How does an antibody cover exposed hydrophobic side chains without stranding the charges beside them? That is the problem posed by this site on a DUF2635 domain-containing protein, where a helix mixes leucines with arginine and aspartate before running into a loop and a short strand. The binder is an antibody Fv. No design here has been made or tested, and all structures and binding effects are predictions.

Target: MLVKAAPNIKFPREDKPRNYIEQEPVDVPESAYYHRALLDGDLVPADAVTQAAPAPTAPSAPKPKADTASQASAD

Starting design: VH: QVQLQESGPGLVKPSQTLSLTCTVSAYSIDKRYVNNWIRQHPGKGLEWIGYINRSGVTYYNPSLKSRVTISRDTSKNQFSLKLSSVTAADTAVYYCARLSTETGFDSWGQGTTLTVSS VL: DIQMTQSPSSLSASVGDRVTITCRASQNIDDLVAWYQQKPGKVPKPLIYSSSKLHSGVPSRFSGSGSGTDFTLTISSLQPEDVATYFCHQYLTYSLTFGAGTKLELK

Here is the predicted structure of the unmutated complex.
């Protein structure tokens, strides 16, 4: 499955814990390790739009329509 | 002490949109846990509706996906359910609940009854 | 989607009986099963997580076992207050699913 880390997250790989998943999409196995990260929100589906960990500066500008941030349902 | 509390109308008419809000205390919905909507039809089992996680990613039950929107307001520590085009089949008790990826659903709201009636 | 097939759908037992309720997952879910108790008119209460770990405050007569696809909830000696509906739940994938429930009654 193709995943990337949530904004401002470095998520360690299961097979190589010193290597991190960041903003570039990575193909990972469908293991409990990666499924937990998807549930928790540390990893997101590669095409997902996410809210960054609280950015201190931007007002909630309507740069995307608010509805797109929640559209990353993996159906 | 963790609390989740549902609020919304108890009665809606067919074809309207149900709107429910869950107010959360003692944890921040954008920092931890997976926040869910679950319903229970009269005399039936539990049906998972969908969730929004700490990153704002949503996932929905495929049988309801075309009618469901889950959103949040992190400044109020609230997350919400909209279910469009309701029918009598949507009459149920609606729960908000948090999931820990380690321990499962460990906190539930008290539930709010929705009746869909003409 | 992962289907959770729970059996039996209902059962009657006497106080002091050993009660076993089963769930079968349609695919391997490791140990990512939780069990809930729901008494009439009440919200579901967590009992078991990670297949076999007791939630805080749950009486020790409750136990869980299994991994992979086959899971059990056991009540070692049924008490009157255990009359409830019991649900299993898988939380491996983001498409969360519950079993249909087992209604437990006293004889």
């Amino acid at each position: 499955m193709l995943v990337k880390a949530a904004p401002n997250i470095k998520f360690p790989r299961e097979d190589k814990p010193r290597n991190y998943i960041e903003q570039e999409p990575v193909d990972v196995p469908e293991s409990a390790y990666y499924h937990r990260a998807l549930l928790d929100g540390d990893l997101v589906p590669a095409d997902a739009v996410t809210q960054a960990a609280p950015a201190p500066t931007a007002p909630s500008a309507p740069k995307p329509k608010a509805d797109t941030a929640s559209q990353a349902s993996a159906d | 002490q963790v609390q989740l509390q549902e609020s919304g109308p108890g009665l809606v008419k067919p074809s309207q949109t149900l709107s429910l809000t869950c107010t959360v205390s003692a944890y921040s919905i954008d920092k931890r846990y997976v926040n869910n909507w679950i319903r229970q039809h009269p005399g039936k089992g539990l049906e998972w509706i969908g969730y929004i996680n700490r990153s704002g990613v949503t996932y929905y039950n495929p049988s309801l996906k075309s009618r469901v929107t889950i959103s949040r307001d992190t400044s109020k520590n609230q997350f919400s359910l909209k279910l469009s085009s309701v029918t009598a089949a949507d009459t149920a008790v609606y729960y908000c609940a948090r999931l820990s990826t380690e321990t499962g659903f460990d906190s539930w709201g008290q539930g709010t009854t929705l009746t869909v009636s003409s | 989607d992962i289907q959770m097939t729970q059996s039996p759908s209902s059962l009657s037992a006497s106080v002091g009986d050993r009660v076993t309720i089963t769930c079968r997952a349609s695919q391997n879910i490791d140990d990512l099963v939780a069990w809930y108790q729901q008494k009439p008119g009440k919200v579901p209460k967590p009992l078991i997580y990670s297949s076999s770990k007791l939630h805080s405050g749950v009486p020790s007569r409750f136990s869980g076992s299994g991994s992979g696809t086959d899971f059990t909830l056991t009540i070692s000696s049924l008490q009157p207050e255990d009359v409830a509906t019991y649900f299993c739940h898988q939380y491996l994938t983001y498409s969360l699913t519950f079993g249909a429930g087992t209604k437990l009654e006293l004889k």

Binder residues are marked HC (heavy chain) or LC (light chain) and numbered sequentially along each chain. Unmarked residues belong to the target. Each variant is built on, and compared with, the reference: the best design so far, initially the starting design.

Problem: LC Tyr94, in CDR-L3, only grazes the target's Leu39. What follows from LC Tyr94 to Thr?

Solution: The variant is a better predicted binder and becomes the reference. LC Thr94 rests against Leu38 and Leu39. As the pose shifts, LC Thr93 meets His35 and HC Arg54 hydrogen-bonds to the Asp40 backbone. The compact side chain probably fits beside the helix more easily than the ring.

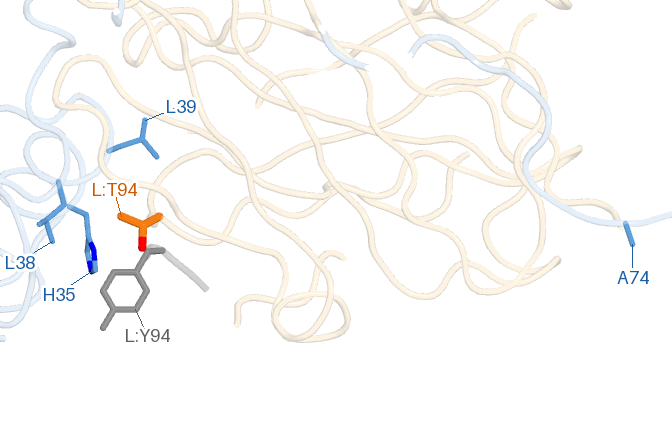
LC Tyr94 to Thr near His35, Leu38 and Leu39, with the old side chain gray, the new one orange and target residues blue. Dashes in these pictures mark polar contacts in a single prediction; the description keeps to bonds found in a majority of the models.

Problem: In CDR-H3, HC Thr101 lies against Arg36, Leu39 and Asp40, and HC Glu102 skims Arg36. LC Thr94 contacts both leucines. How do HC Thr101 to Asn, HC Glu102 to Asp and LC Thr94 to Asp fare together?

Solution: They rank worse, so the reference stays. HC Asn101 hydrogen-bonds to Arg36 and Asp40, and HC Asp102 forms a salt bridge with Arg36. However, HC Asn101 leaves Leu39 and LC Asp94 makes no lasting contact. Lost leucine coverage may outweigh the polar gains, though no substitution is isolated.

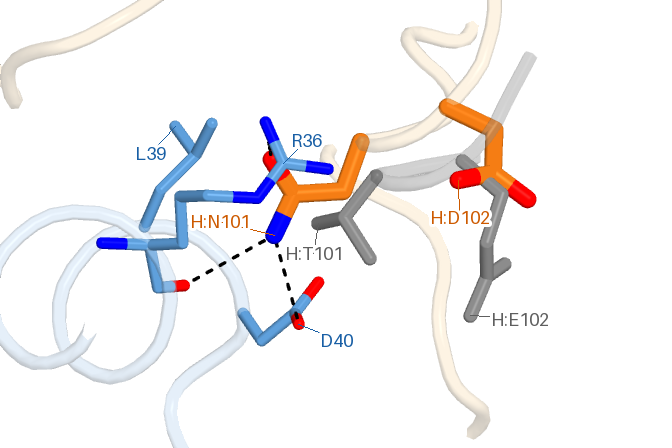
HC Thr101 to Asn and HC Glu102 to Asp, with Arg36, Leu39 and Asp40.

Problem: HC Thr101 spans Arg36, Leu39 and Asp40. What does HC Thr101 to Trp do?

Solution: It gives a poorer predicted binder and is dropped. The indole contacts only Arg36, and HC Asn53 loses its hydrogen bond to the Leu39 backbone. The bulk seems to displace the binder along the helix or away from it.

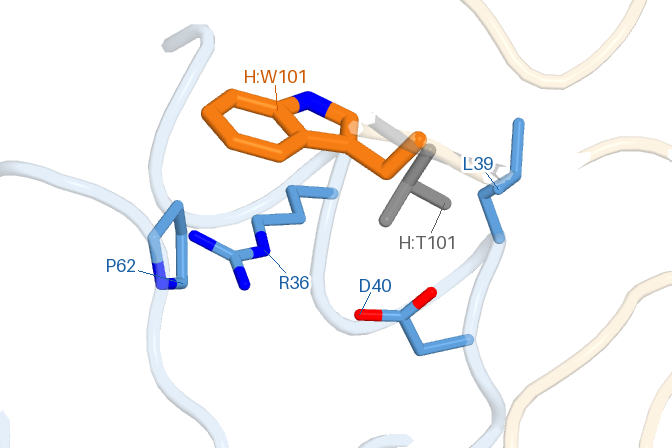
HC Thr101 to Trp with Arg36, Leu39 and Asp40, the old binder overlaid on the new pose.

Problem: HC Gly56, in CDR-H2, has no persistent target contact. How does HC Gly56 to Val compare?

Solution: The ranking is about level, and the reference stands. HC Val56 reaches Gln51 and HC Arg32 pairs with Asp42, but the HC Arg54 bond to Asp40 and the LC Thr93 contact with His35 disappear. Gains and losses plausibly cancel.

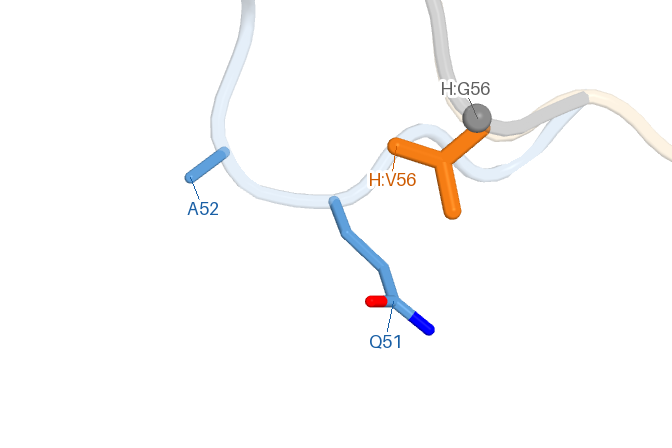
HC Gly56 to Val with Gln51 and Ala52, the old binder overlaid on the new pose.

Problem: In CDR-H2, HC Arg54 bonds to the Asp40 backbone and pairs with Asp42, HC Gly56 is free, and HC Val57 leans on Val44. What comes of HC Arg54 to Tyr, HC Gly56 to Ser and HC Val57 to Thr?

Solution: Predicted binding hardly changes, and none is kept. HC Tyr54 lies along Asp40, Gly41 and Asp42, hydrogen-bonding to the last. HC Ser56 stays free, while HC Thr57 only brushes Val44 and Pro45. HC Arg32 now forms a salt bridge with Asp42, perhaps compensating for the removed arginine.

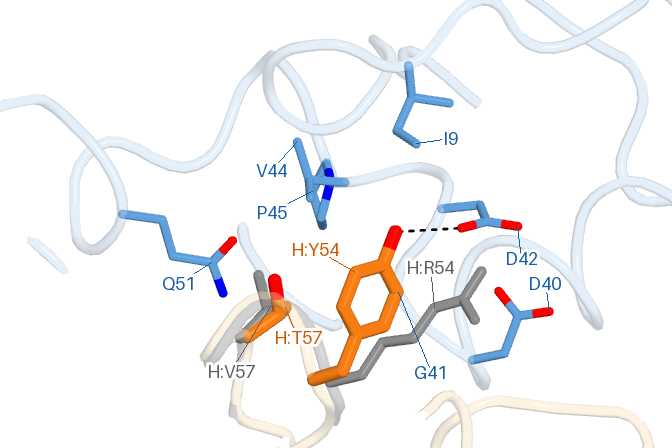
HC Arg54 to Tyr and HC Val57 to Thr with Asp40, Gly41, Asp42 and Val44, the old binder overlaid on the new pose.

Problem: HC Leu99, in CDR-H3, lightly touches Leu39. What is the effect of HC Leu99 to Ile?

Solution: The variant ranks worse and is set aside. HC Ile99 touches Leu39 just as lightly, so the contacts offer no explanation. Branching nearer the backbone might disturb the loop.

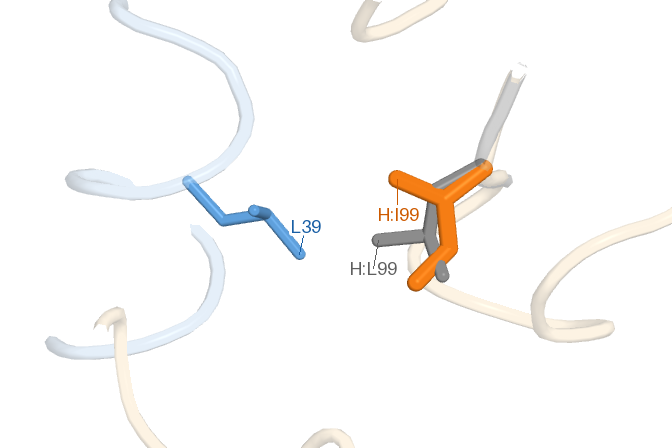
HC Leu99 to Ile beside Leu39, the old binder overlaid on the new pose.

Problem: With HC Thr101 still against Arg36, Leu39 and Asp40, where does HC Thr101 to Tyr rank?

Solution: It ranks worse, leaving the reference in place. Like tryptophan, tyrosine keeps Arg36 but gives up Leu39 and Asp40. Large rings appear too bulky for this spot.

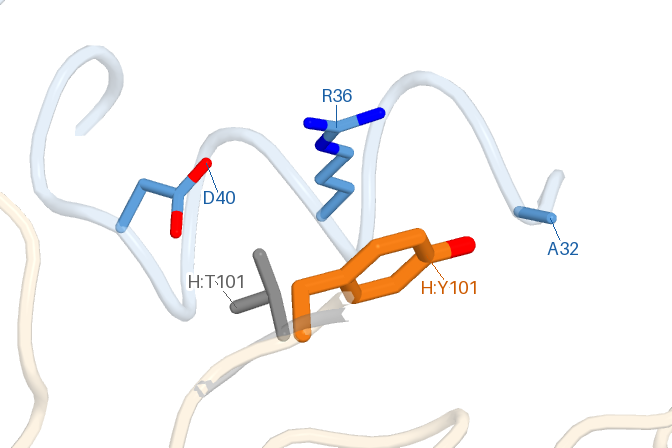
HC Thr101 to Tyr with Ala32, Arg36 and Asp40, the old binder overlaid on the new pose.

Problem: HC Tyr51, in CDR-H2, presses on Leu39. LC Asp30, in CDR-L1, grazes Ala32, and LC Leu96, in CDR-L3, grazes Leu39. What happens with HC Tyr51 to Asp, LC Asp30 to Ile and LC Leu96 to Phe?

Solution: The result is a far poorer predicted binder, and it is discarded. LC Phe96 meets Leu39 and LC Ile30 remains marginal, but HC Asp51 loses contact and LC Thr94 slips off Leu38. Replacing an aromatic wall beside Leu39 with a charge is a plausible cause, although crowding by LC Phe96 could contribute.

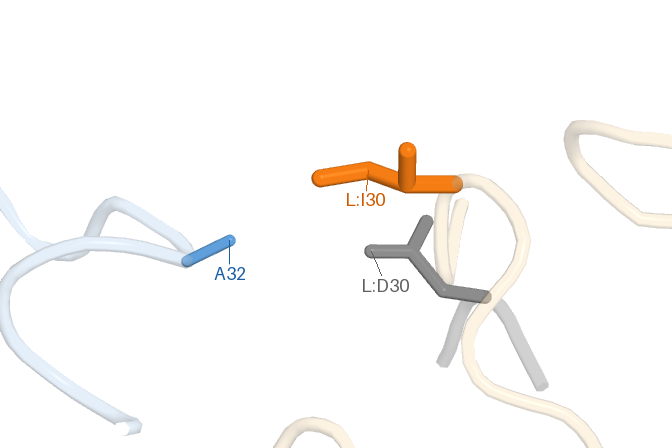
LC Asp30 to Ile beside Ala32.

Problem: HC Ser55, in CDR-H2, sits against Gly41 and hydrogen-bonds to its backbone. How does HC Ser55 to Arg fare?

Solution: This variant ranks worse and is not kept. HC Arg55 retains the Gly41 bond, reaches Ala6 and forms a salt bridge with Asp42. Meanwhile HC Asn53 parts from Asp40 and HC Val57 from Val44. Accommodating the long side chain probably costs more than another partner for Asp42 returns.

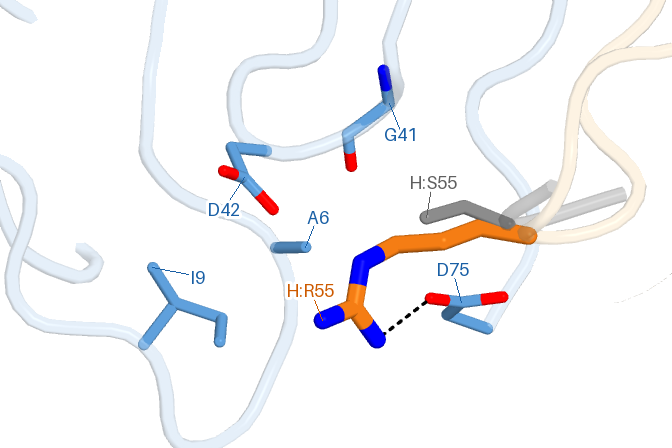
HC Ser55 to Arg with Ala6, Gly41 and Asp42, the old binder overlaid on the new pose.

Problem: HC Tyr59, in CDR-H2, contacts Pro45, and HC Thr101 contacts Arg36, Leu39 and Asp40. LC Val33, in CDR-L1, has no regular target partner. What do HC Tyr59 to Glu, HC Thr101 to Ser and LC Val33 to Leu yield?

Solution: They yield a better predicted binder, and all three enter the reference. HC Ser101 hydrogen-bonds to Arg36 and Asp40, while HC Glu59 and LC Leu33 make no lasting target contact. A small hydroxyl group may suit this charged pair, but the credit cannot be divided among the substitutions.

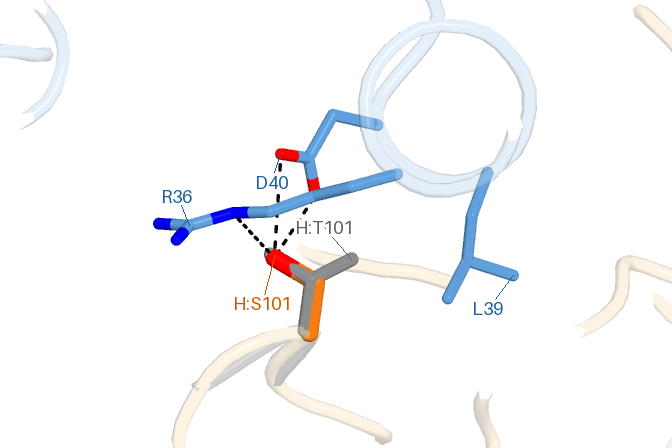
HC Thr101 to Ser with Arg36, Leu39 and Asp40, the old binder overlaid on the new pose.

Problem: HC Gly56 remains out of contact. How does HC Gly56 to Val perform in this reference?

Solution: Again the ranking is essentially unchanged, so glycine stays. HC Val56 meets Gln51, HC Arg32 pairs with Asp40 and HC Ser101 reaches Leu39. Why these additions bring no gain is unclear.

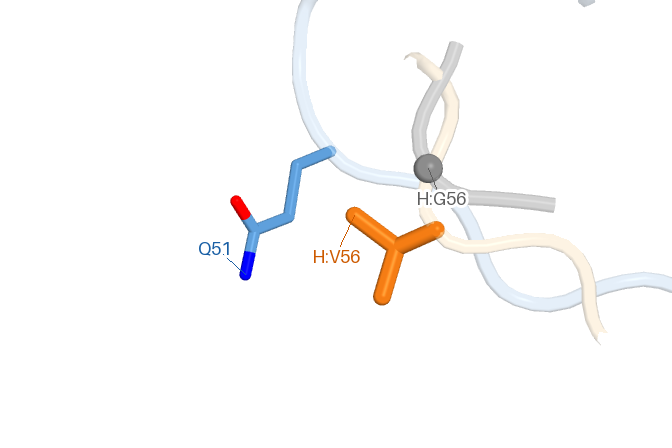
HC Gly56 to Val beside Gln51.

Problem: HC Leu99 now rests against Leu39. What does HC Leu99 to Ile do here?

Solution: A poorer predicted binder results, and leucine is retained. HC Ile99 loses Leu39. Since isoleucine also ranks worse when that contact is faint on both sides of the comparison, its shape may be the underlying difficulty.

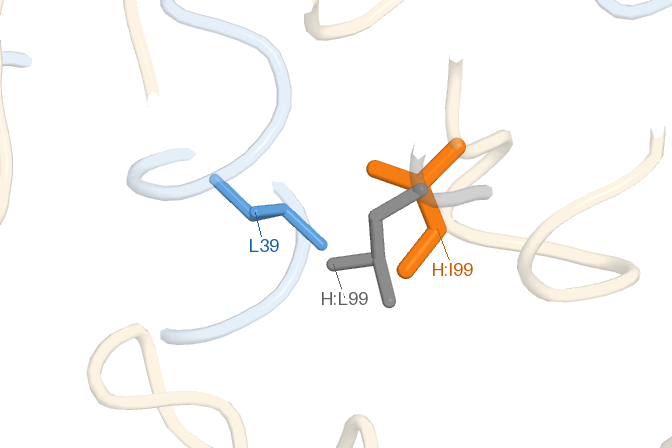
HC Leu99 to Ile near Leu39.

Problem: LC Thr93, in CDR-L3, just brushes His35. What about LC Thr93 to Asn?

Solution: The two designs rank about equally, and the reference holds. LC Asn93 makes fuller contact with His35, which apparently adds little by itself.

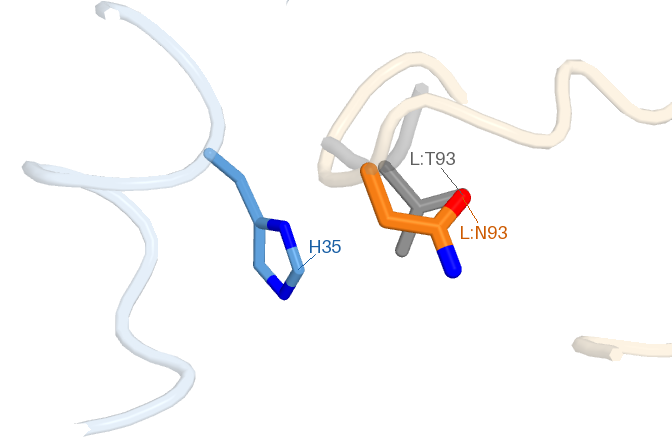
LC Thr93 to Asn beside His35.

Problem: HC Asp30, in CDR-H1, skims Pro54, HC Leu99 contacts Leu39, and HC Ser101 bonds to Arg36 and Asp40. How do HC Asp30 to Ser, HC Leu99 to Ile and HC Ser101 to Trp combine?

Solution: The variant ranks far worse and is abandoned. HC Ser30 still skims Pro54, HC Ile99 leaves Leu39, and HC Trp101 lies against Arg36 without serine's hydrogen bonds. Both of these CDR-H3 residues rank worse when introduced singly, so their costs probably accumulate.

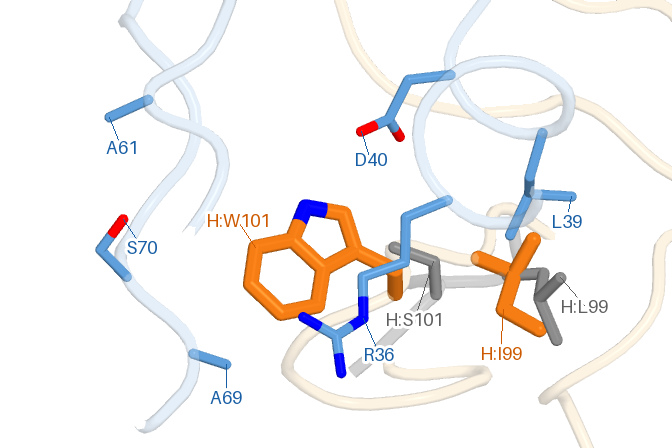
HC Ser101 to Trp and HC Leu99 to Ile, with Arg36, Leu39 and Asp40.

Problem: LC Leu92, in CDR-L3, sits against Ala32. What results from LC Leu92 to Phe?

Solution: This is a better predicted binder and takes over as the reference. LC Phe92 covers Ser31, Ala32 and His35, and its backbone hydrogen-bonds to His35. In the shifted pose, HC Arg32 pairs with Asp42, and HC Ser101 gains Leu39 as HC Leu99 loses it. The start of the helix seems to offer room for a broad, flat ring.

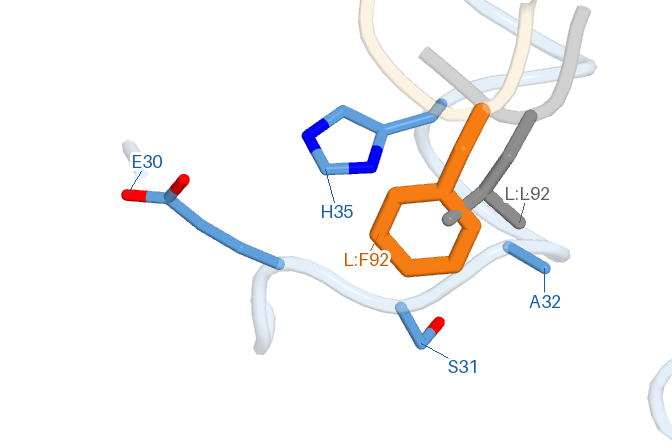
LC Leu92 to Phe with Ser31, Ala32 and His35.

Problem: HC Val34, in CDR-H1, lies against Leu39. How does HC Val34 to Tyr turn out?

Solution: It ranks far worse, and the reference is kept. The complex cannot be modelled reliably, so no new contacts can be assigned. Tyrosine may occupy the space that Leu39 needs.

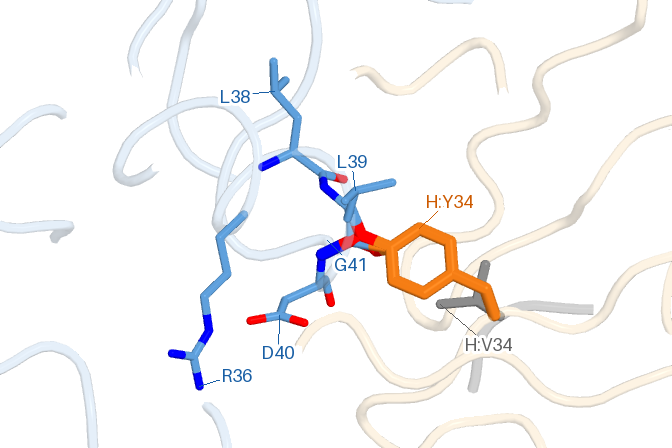
HC Val34 to Tyr with Leu38, Leu39 and Asp40.

Problem: LC Tyr91, in CDR-L3, makes glancing contact with Leu39. What is the outcome of LC Tyr91 to Phe?

Solution: Predicted binding is about the same, and tyrosine stays. LC Phe91 keeps the glancing contact, suggesting that the hydroxyl contributes little.

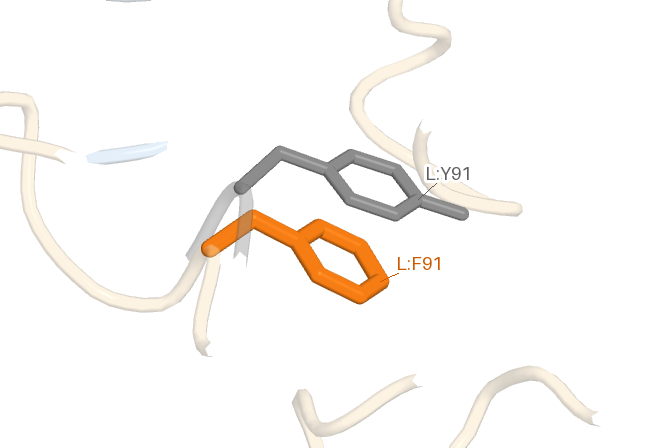
LC Tyr91 to Phe, with no target residue close enough to draw.

The best design overall carries HC Tyr59 to Glu, HC Thr101 to Ser, LC Val33 to Leu, LC Leu92 to Phe and LC Tyr94 to Thr. It is a far better predicted binder than the starting design, and its interface is modelled with confidence.

Final design: VH: QVQLQESGPGLVKPSQTLSLTCTVSAYSIDKRYVNNWIRQHPGKGLEWIGYINRSGVTEYNPSLKSRVTISRDTSKNQFSLKLSSVTAADTAVYYCARLSSETGFDSWGQGTTLTVSS VL: DIQMTQSPSSLSASVGDRVTITCRASQNIDDLLAWYQQKPGKVPKPLIYSSSKLHSGVPSRFSGSGSGTDFTLTISSLQPEDVATYFCHQYFTTSLTFGAGTKLELK

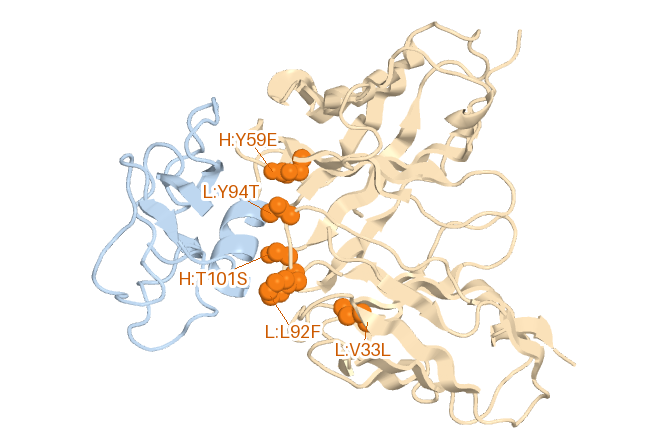
The final complex, target pale blue and binder pale orange, with side chains that differ from the start as orange spheres.

The predictions favor a snug, uncharged enclosure for Leu39, built from compact HC Val34, aromatic HC Tyr51 and small LC Thr94, which also covers Leu38. They favor a small hydroxyl side chain at HC position 101, beside Arg36 and Asp40, and an aromatic ring at LC position 92, across Ser31, Ala32 and His35.

Where the helix ends, the favored design uses short polar residues, HC Asn53 and HC Ser55, to bond to the backbone of Leu38, Leu39 and Gly41. HC Arg32 and HC Arg54 answer the charge of Asp42, though a variant with tyrosine at HC position 54 ranks similarly. HC Val57 covers Val44 and Pro45, and the framework's HC Arg72 bonds to Gln51.

The predictions disfavor large rings at HC positions 34 and 101, isoleucine at HC position 99 and arginine at HC position 55. Less certainly, since it appears only in combinations, they disfavor aspartate beside the target's leucines. Above all, they argue against adding bulk or salt bridges at the expense of the close fit around Leu39 and the loop that follows it.